The target is a DUF4279 domain-containing protein from Bacteroidota.

Target sequence: MTRIKLTFIIYGDMFNIDEFSEIINISPTDFAYKGDKLKFRVSTDTFWKYSFKDITSLYIGDSLKPLEKIVSPRIEEISSFIHKNNLKSIMRFKVETNKEPSPAIVFDNNIVKLLYKLNASIDLDLYIYD

Starting binder, a 91-residue minibinder: NDFNSINGGPLELKSSDGGTETIPPSLVNDKDPDKYLEKVIKLLFKRVSEKPLGSSVSAAFESDGYVYRVKATKTKDGRIYVRLEIEEAKQ

A model of the two together, with the target as the first chain:
Amino acid sequence: MTRIKLTFIIYGDMFNIDEFSEIINISPTDFAYKGDKLKFRVSTDTFWKYSFKDITSLYIGDSLKPLEKIVSPRIEEISSFIHKNNLKSIMRFKVETNKEPSPAIVFDNNIVKLLYKLNASIDLDLYIYD
Amino acid sequence: NDFNSINGGPLELKSSDGGTETIPPSLVNDKDPDKYLEKVIKLLFKRVSEKPLGSSVSAAFESDGYVYRVKATKTKDGRIYVRLEIEEAKQ
Repeated sequence: MTRIKLTFIIYGDMFNIDEFSEIINISPTDFAYKGDKLKFRVSTDTFWKYSFKDITSLYIGDSLKPLEKIVSPRIEEISSFIHKNNLKSIMRFKVETNKEPSPAIVFDNNIVKLLYKLNASIDLDLYIYD
Repeated sequence: NDFNSINGGPLELKSSDGGTETIPPSLVNDKDPDKYLEKVIKLLFKRVSEKPLGSSVSAAFESDGYVYRVKATKTKDGRIYVRLEIEEAKQ
């Protein structure tokens, strides 16, 4: 059985978190301004995060569909905000799976274009159980 | 479909212990460019899983005007973490 959790993150030195929330039209599941006191540390950057519900799928791309639905109608505004504020983004996948069947880790051309527009990197956190 | 190291040769893996490994094209080549990246990610995962805790293995390659940088790390608690960065290629 394979379970996938996607977390979308944007971060940088400083940006207006409420403004980004309005542009992307969702509220973050976690956020901080640089210097904010967090549970175990002081934040060294400003960040906005949204964690999607876990899904059961062998395909990494299935976990991206909810994010694509949110971002695609507003992609130009979101991209403009990210570049204007010198921000970066991360698509973090937590993948819990067995050795067999192994998950498909495929990023098609549409996903590559989306990553470029969002100035995004991908983080894969792989947990493989026997 | 031509996938090369950043310097134009076969894919090279670089390990945190200073080692390098040149990868035979048969291990990673694919007609489907999406599958080439998948094979590289899975190869890095396999190589780092064979290394001590805290080790990393990385590769970089260029395709279709983009540079792909991939790094697999085996954390001190035994998890494997893969970072992928994609940039436009520069001249």

All structures and all changes in binding described here are computational predictions, and none has been confirmed by measurement.

## Variant 1: Lys42Ala

The starting design is the first template, meaning the best design so far, on which each swap is made. Lys42, in the binder's first helix, hydrogen-bonds to the backbone of target Pro103 and rests against target Ile105. Compared with the template, Lys42Ala is predicted to reduce affinity.

The variant has no reliable bound position. Alanine is probably too short to supply either contact, and the template stays as it is.

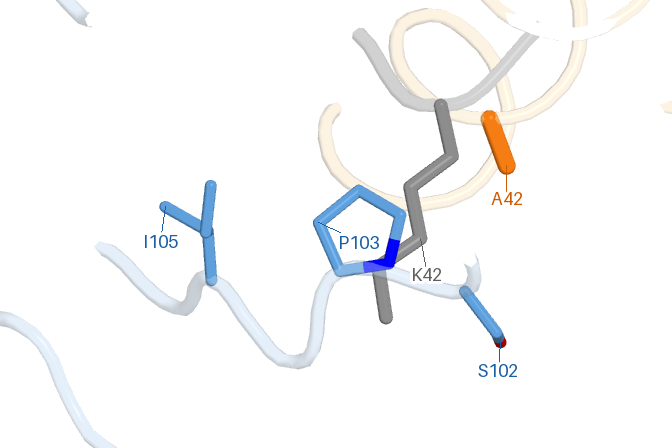
Lys42Ala near target Ser102, Pro103 and Ile105, with the old side chain in gray, the new one in orange and target residues in blue. Here and below, any dashes link polar atoms that lie close in one sampled model; the text goes by what most predictions agree on, which may be fewer bonds.

## Variant 2: Arg83Asn/Glu88Gln

On the binder's fifth strand, Arg83 forms a salt bridge with target Asp123 but lies near the like charge of target Arg92. Binder Glu88 touches and hydrogen-bonds to target Tyr116. With Arg83Asn/Glu88Gln, the binder is predicted to grip the target about as well as before.

Asn83 hydrogen-bonds to the same aspartate, and Gln88 keeps both tyrosine contacts. Neutral amides seem adequate here, but the swaps are not carried forward.

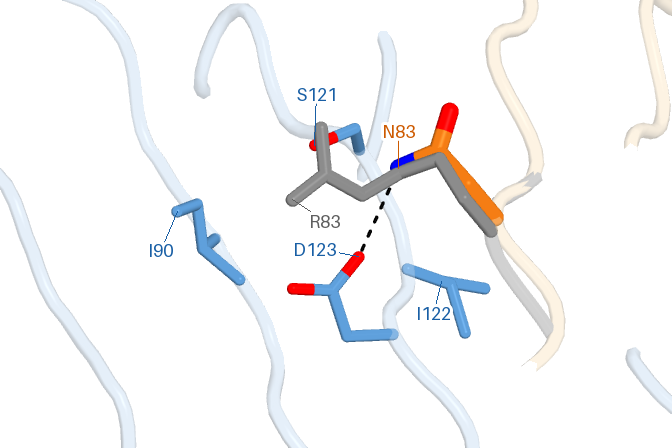
Arg83Asn beside target Ile90, Ser121, Ile122 and Asp123.

## Variant 3: Ile80Tyr

Binder Ile80, also on the fifth strand, shares a backbone hydrogen bond with target Leu126. Given Ile80Tyr, the variant is expected to fall short of the template in binding.

No dependable complex emerges. Tyrosine has the same backbone groups as isoleucine, so the likely trouble is fitting its ring where the two strands meet.

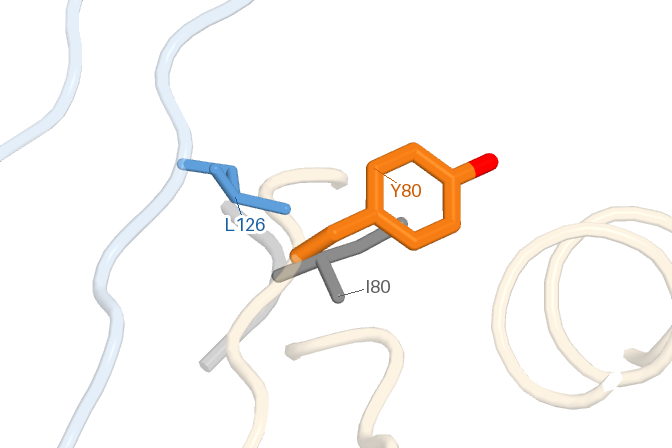
Ile80Tyr beside target Leu126.

## Variant 4: Phe45Ile

Phe45, in the binder's first helix, lies against target Leu126 and Ile128. Judged against the template, the predicted effect of Phe45Ile on binding is a large improvement.

Ile45 touches only target Leu126, so the contacts alone do not explain the gain. A smaller hydrophobic side chain may let the helix settle more comfortably against the target. This variant becomes the template.

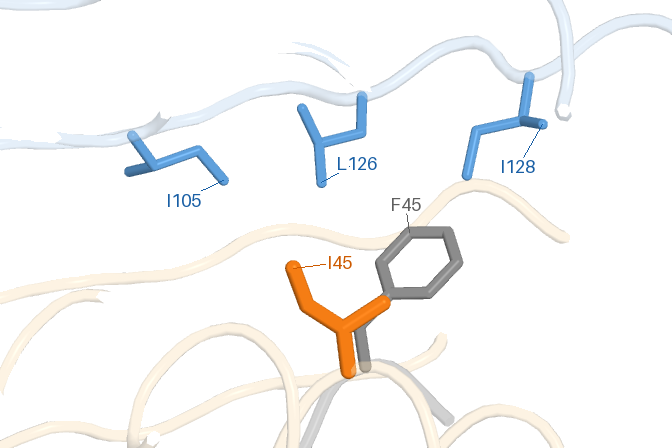
Phe45Ile among target Ile105, Leu126 and Ile128.

## Variant 5: Glu38Phe/Tyr81Lys

Glu38, in the binder's first helix, hydrogen-bonds to the backbone of target Ile105 and leans on that residue and Val106 in a target loop. Binder Tyr81, on the fifth strand, covers target Asp123 and Asp125, hydrogen-bonding to the former. If Glu38Phe/Tyr81Lys goes ahead, the template is expected to remain by far the better binder.

Phe38 meets target Ala104, Ile105 and Val106 without the hydrogen bond, and Lys81 touches only target Asp125. Binder Lys42 lets go of target Pro103 and Ile105, and binder Tyr66 leaves target Val112. Lost polar contacts may contribute, though neither swap can be singled out.

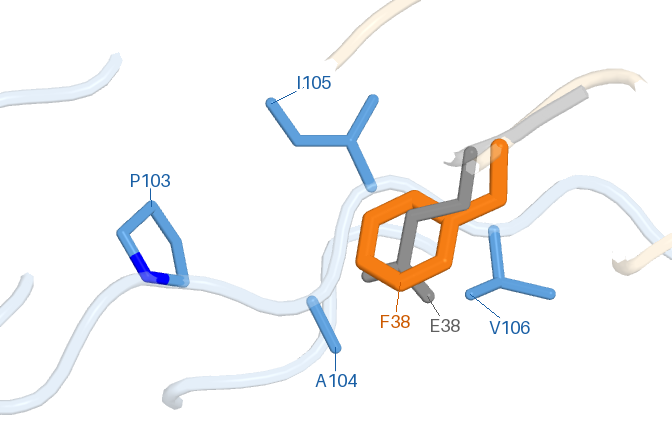
Glu38Phe beside target Pro103, Ala104, Ile105 and Val106.

## Variant 6: Leu84Lys

Leu84, on the binder's fifth strand, pairs its backbone with target Ile122 and nestles against that residue. In a word, the prediction for Leu84Lys is worse, and by a wide margin.

The variant cannot be placed on the target with confidence. A likely reason is that lysine brings a charge into a hydrophobic site, where it would shed water with nothing to compensate.

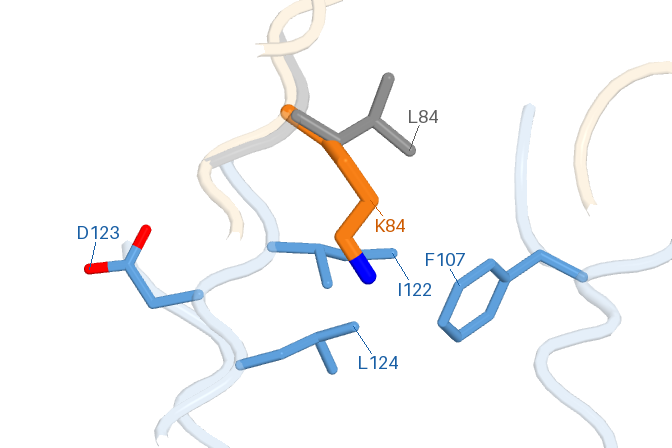
Leu84Lys, laid onto the earlier design's pose, with target Phe107, Ile122, Asp123 and Leu124.

## Variant 7: Ile41Gln/Tyr81Arg

Ile41, in the binder's first helix, contacts target Ile105, while binder Tyr81 lies over target Asp123 and Asp125. Compared with the template, Ile41Gln/Tyr81Arg is predicted to reduce affinity sharply.

Gln41 only grazes target Ile105 and Leu126, and Arg81 forms a salt bridge with target Asp125 and touches target Tyr127. The binder shifts: its Ile80 gains a backbone bond to target Ile128, and its Glu38 loses hold of target Ile105. A polar residue at position 41 may loosen the helix's hydrophobic footing, but this pair does not isolate that effect.

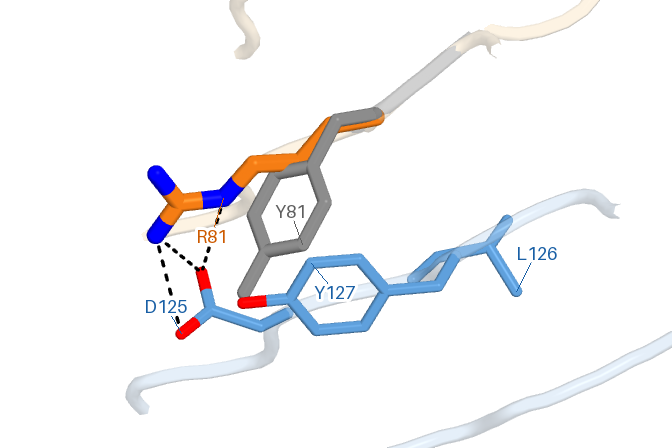
Tyr81Arg, with the old binder laid onto the new pose, near target Asp125, Leu126 and Tyr127.

## Variant 8: Leu37Glu/Arg83Lys

Leu37, in the binder's first helix, just brushes target Phe107, and binder Arg83 pairs with target Asp123. With Leu37Glu/Arg83Lys, the binder is expected to grip the target less well.

Lys83 keeps the salt bridge and avoids target Arg92, but Glu37 finds no lasting contact, and binder Ile86 parts from target Leu115. Since the salt bridge survives, the new charge near a hydrophobic patch is the more plausible cause.

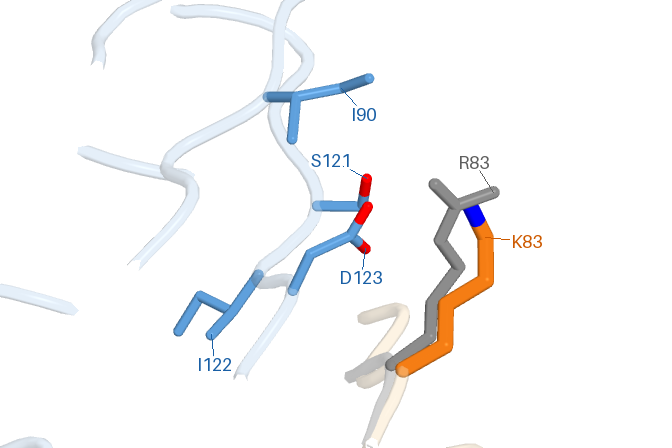
Arg83Lys beside target Ile90, Ser121, Ile122 and Asp123.

## Variant 9: Leu84Asp

Binder Leu84 holds target Ile122 through both packing and a backbone hydrogen bond. Given Leu84Asp, the variant is expected to fall far short of the template in binding.

As with lysine, no trustworthy bound arrangement appears. Charges of both signs fare badly here, which suggests that the position needs a hydrophobic side chain. Aspartate is also a poor strand former.

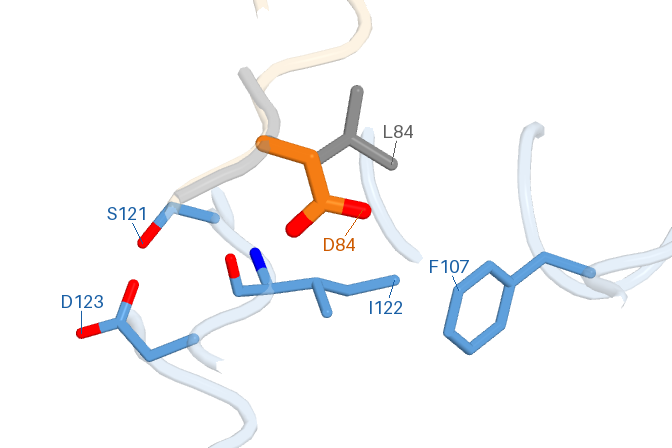
Leu84Asp, laid onto the earlier design's pose, with target Phe107, Ser121, Ile122 and Asp123.

## Variant 10: Glu38Ile/Glu85Asp

Binder Glu38 engages the target loop at Ile105 and Val106, whereas Glu85, on the binder's fifth strand, scarcely reaches target Ser121. Against the template, the computed effect of Glu38Ile/Glu85Asp on binding is a large reduction.

The complex is too uncertain for new contacts to be read. Position 38 has more to lose, making isoleucine the likelier cause, although aspartate could also weaken the strand.

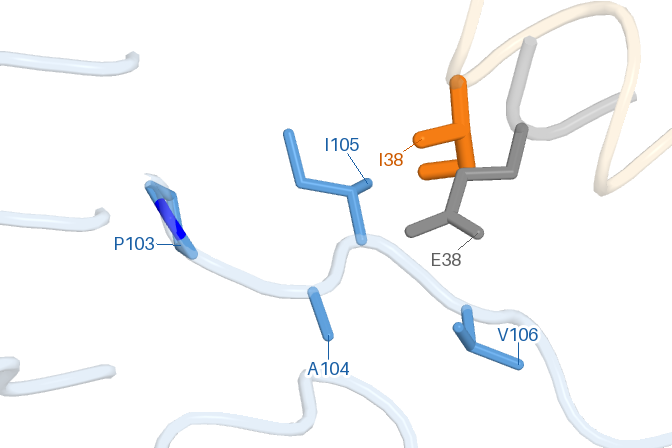
Glu38Ile near target Pro103, Ala104, Ile105 and Val106.

## Variant 11: Leu37Ile

Binder Leu37 makes only glancing contact with target Phe107. If Leu37Ile goes ahead, the template is predicted to be roughly matched as a binder.

Ile37 has no consistent contact with the target. Exchanging similar hydrophobic residues at the margin of the interface apparently costs little, and the template keeps its leucine.

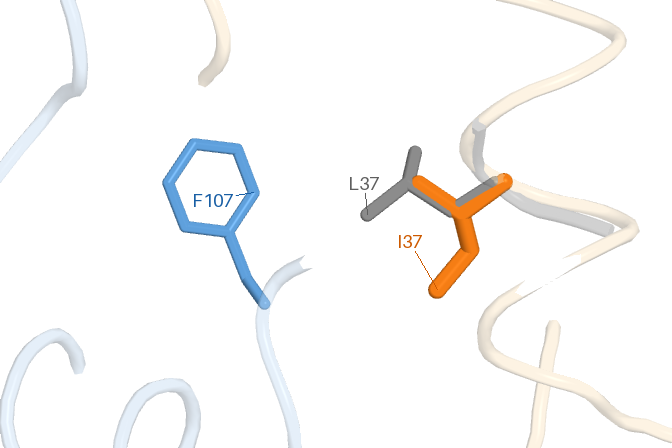
Leu37Ile near target Phe107.

## Variant 12: Val82Glu/Glu85Tyr

On the binder's fifth strand, Val82 sits against target Leu124 and pairs with its backbone, while Glu85 skims target Ser121. Summed up briefly, the predicted binding of Val82Glu/Glu85Tyr is much worse.

No convincing bound structure results. Side chains alternate sides along a strand, so binder Val82 faces the same way as Leu84, and glutamate probably puts a charge into the same hydrophobic seam. A contribution from the tyrosine cannot be excluded.

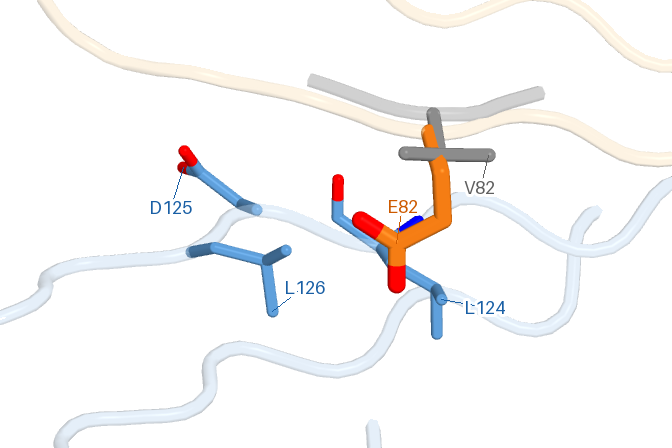
Val82Glu, laid onto the earlier design's pose, with target Leu124, Asp125 and Leu126.

## Variant 13: Ile80Trp/Arg83Tyr

In this template, binder Ile80 both touches target Leu126 and bonds to its backbone, and binder Arg83 bridges to target Asp123. By comparison, Ile80Trp/Arg83Tyr is predicted to reduce affinity greatly.

Trp80 keeps those contacts and adds target Ile128, while Tyr83 trades the salt bridge for contact with target Ser121. Elsewhere, binder Lys42, Ile45 and Tyr81 lose their packing against target Ile105, Leu126 and Asp125, respectively. Together with Ile80Tyr, this suggests that a large ring at position 80 crowds the interface, though the lost salt bridge may also matter.

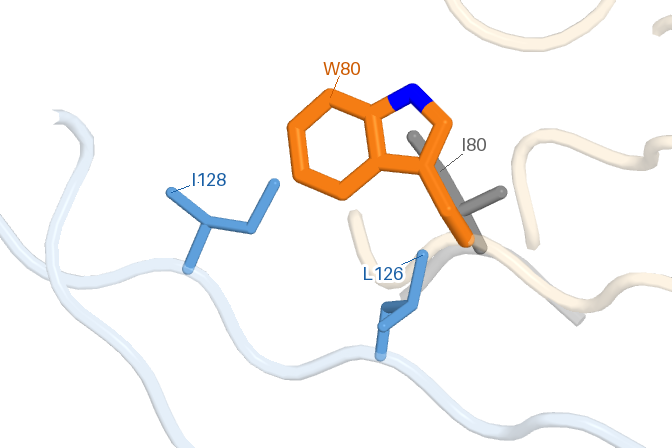
Ile80Trp beside target Leu126 and Ile128.

## Variant 14: Glu38Val

Binder Glu38 lies along target Ile105 and Val106, hydrogen-bonding to the backbone of the former. With Glu38Val, the binder is predicted to grip the target far less well.

Its position on the target is left uncertain. This single swap shows that position 38 matters by itself in the predictions. In line with the phenylalanine and isoleucine variants, a hydrophobic side chain seems a poor partner for the polar backbone of the target loop.

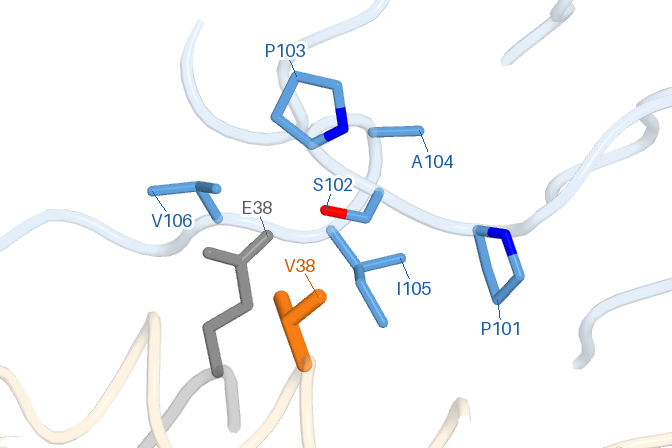
Glu38Val beside the target stretch from Pro101 to Val106.

## Variant 15: Glu38Gly/Lys42Asn

Binder Glu38 and Lys42 both touch target Ile105. The glutamate bonds to its backbone, and the lysine bonds to target Ser102 and the backbone of target Pro103. Given Glu38Gly/Lys42Asn, the variant is expected to bind less well than the template.

Both new residues hardly reach target Ile105, and binder Tyr66 loses target Val112. Binder Leu37 and Arg83 gain packing against target Phe107 and Asp123, respectively, but this apparently cannot make up for shortening two residues that span the gap to the loop.

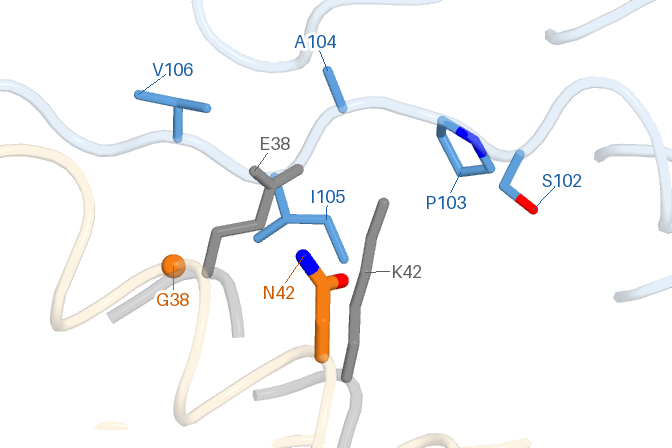
Glu38Gly and Lys42Asn beside the target stretch from Ser102 to Val106.

## Variant 16: Tyr66Phe/Tyr81Arg

Tyr66, on the binder's fourth strand, rests against Val112 and Tyr116 in a target helix. Binder Tyr81 covers target Asp123 and Asp125. Judged against the template, the predicted effect of Tyr66Phe/Tyr81Arg on binding is an improvement.

Phe66 keeps both helix contacts without a hydroxyl. Arg81 takes over the salt bridge to target Asp123, along with the proximity to target Arg92, from binder Arg83, which now hydrogen-bonds to target Ser121. Binder Leu37 and Ile41 also close onto target Phe107.

Either swap could supply the gain. Arg81 is at least tolerated, which points toward Ile41Gln as the problem in variant 7. Both swaps join Phe45Ile in the template.

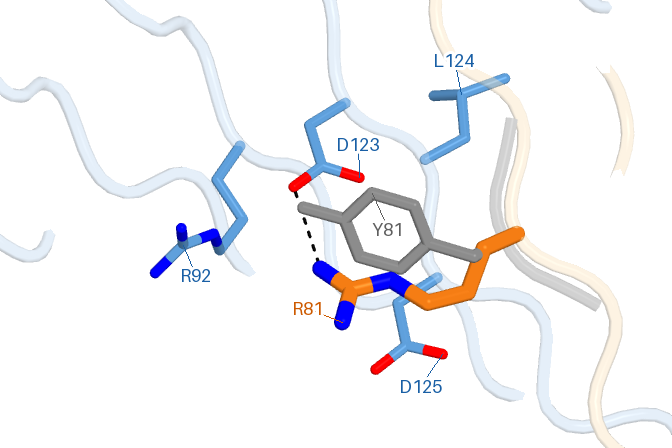
Tyr81Arg among target Arg92, Asp123, Leu124 and Asp125.

## Variant 17: Gly65Glu/Arg81Asn

Gly65, in a binder loop, has no regular contact with the target. Binder Arg81 pairs with target Asp123 and touches target Asp125, close to the positive target Arg92. If Gly65Glu/Arg81Asn goes ahead, the template is expected to be outperformed as a binder.

Asn81 hydrogen-bonds to both aspartates and to the backbone of target Leu124. Glu65 lightly meets target Asn109 and Lys113, and binder Phe66 gains contact with that lysine. Meanwhile, binder Glu38 loses its contacts with target Ile105, and binder Lys42 its bond to target Pro103. The new hydrogen bonds and relief of charge repulsion may outweigh these losses, though neither swap is tested alone. Both are carried forward.

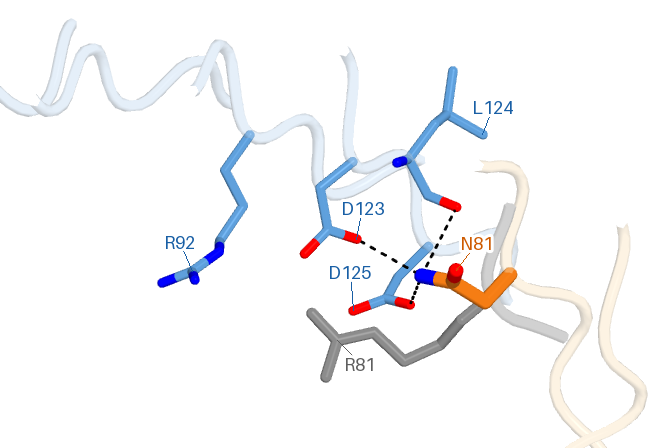
Arg81Asn among target Arg92, Asp123, Leu124 and Asp125.

## What the predictions favor

Variant 17 is the best design overall. It carries Phe45Ile/Gly65Glu/Tyr66Phe/Tyr81Asn and is predicted to bind far better than the start, with a confidently modelled interface.

Final sequence: NDFNSINGGPLELKSSDGGTETIPPSLVNDKDPDKYLEKVIKLLIKRVSEKPLGSSVSAAFESDEFVYRVKATKTKDGRINVRLEIEEAKQ

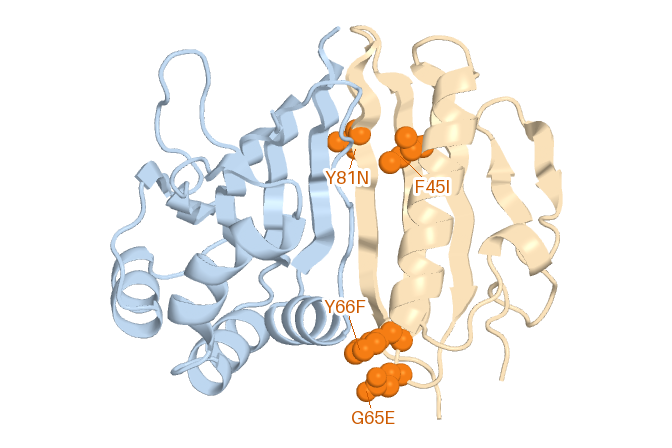
The final complex, with the target in pale blue, the binder in pale orange and the side chains that differ from the start as orange spheres.

The predictions favor a binder strand whose Ile80, Val82 and Leu84 pair backbones with target Leu126, Leu124 and Ile122. These binder positions suit aliphatic side chains, and variants with large rings at 80 or charges at 82 or 84 fare poorly. The strand's other face suits polar partners for target Asp123 and Asp125, such as binder Arg79 and Asn81, ideally without crowding a positive charge against target Arg92.

Against the target helix, the favored binder places Phe66, Tyr68 and Ile86 around target Val112, with binder Glu88 hydrogen-bonding to target Tyr116.

In the binder's own helix, the predictions favor hydrophobic residues at 37 and 41, and isoleucine over phenylalanine at 45, the only gain traced to a single swap. They also favor keeping the long, polar Glu38 and Lys42 near the target loop, even though their hydrogen bonds to its backbone do not persist in the final model. Shortening these two side chains, or making position 38 hydrophobic, is expected to weaken binding.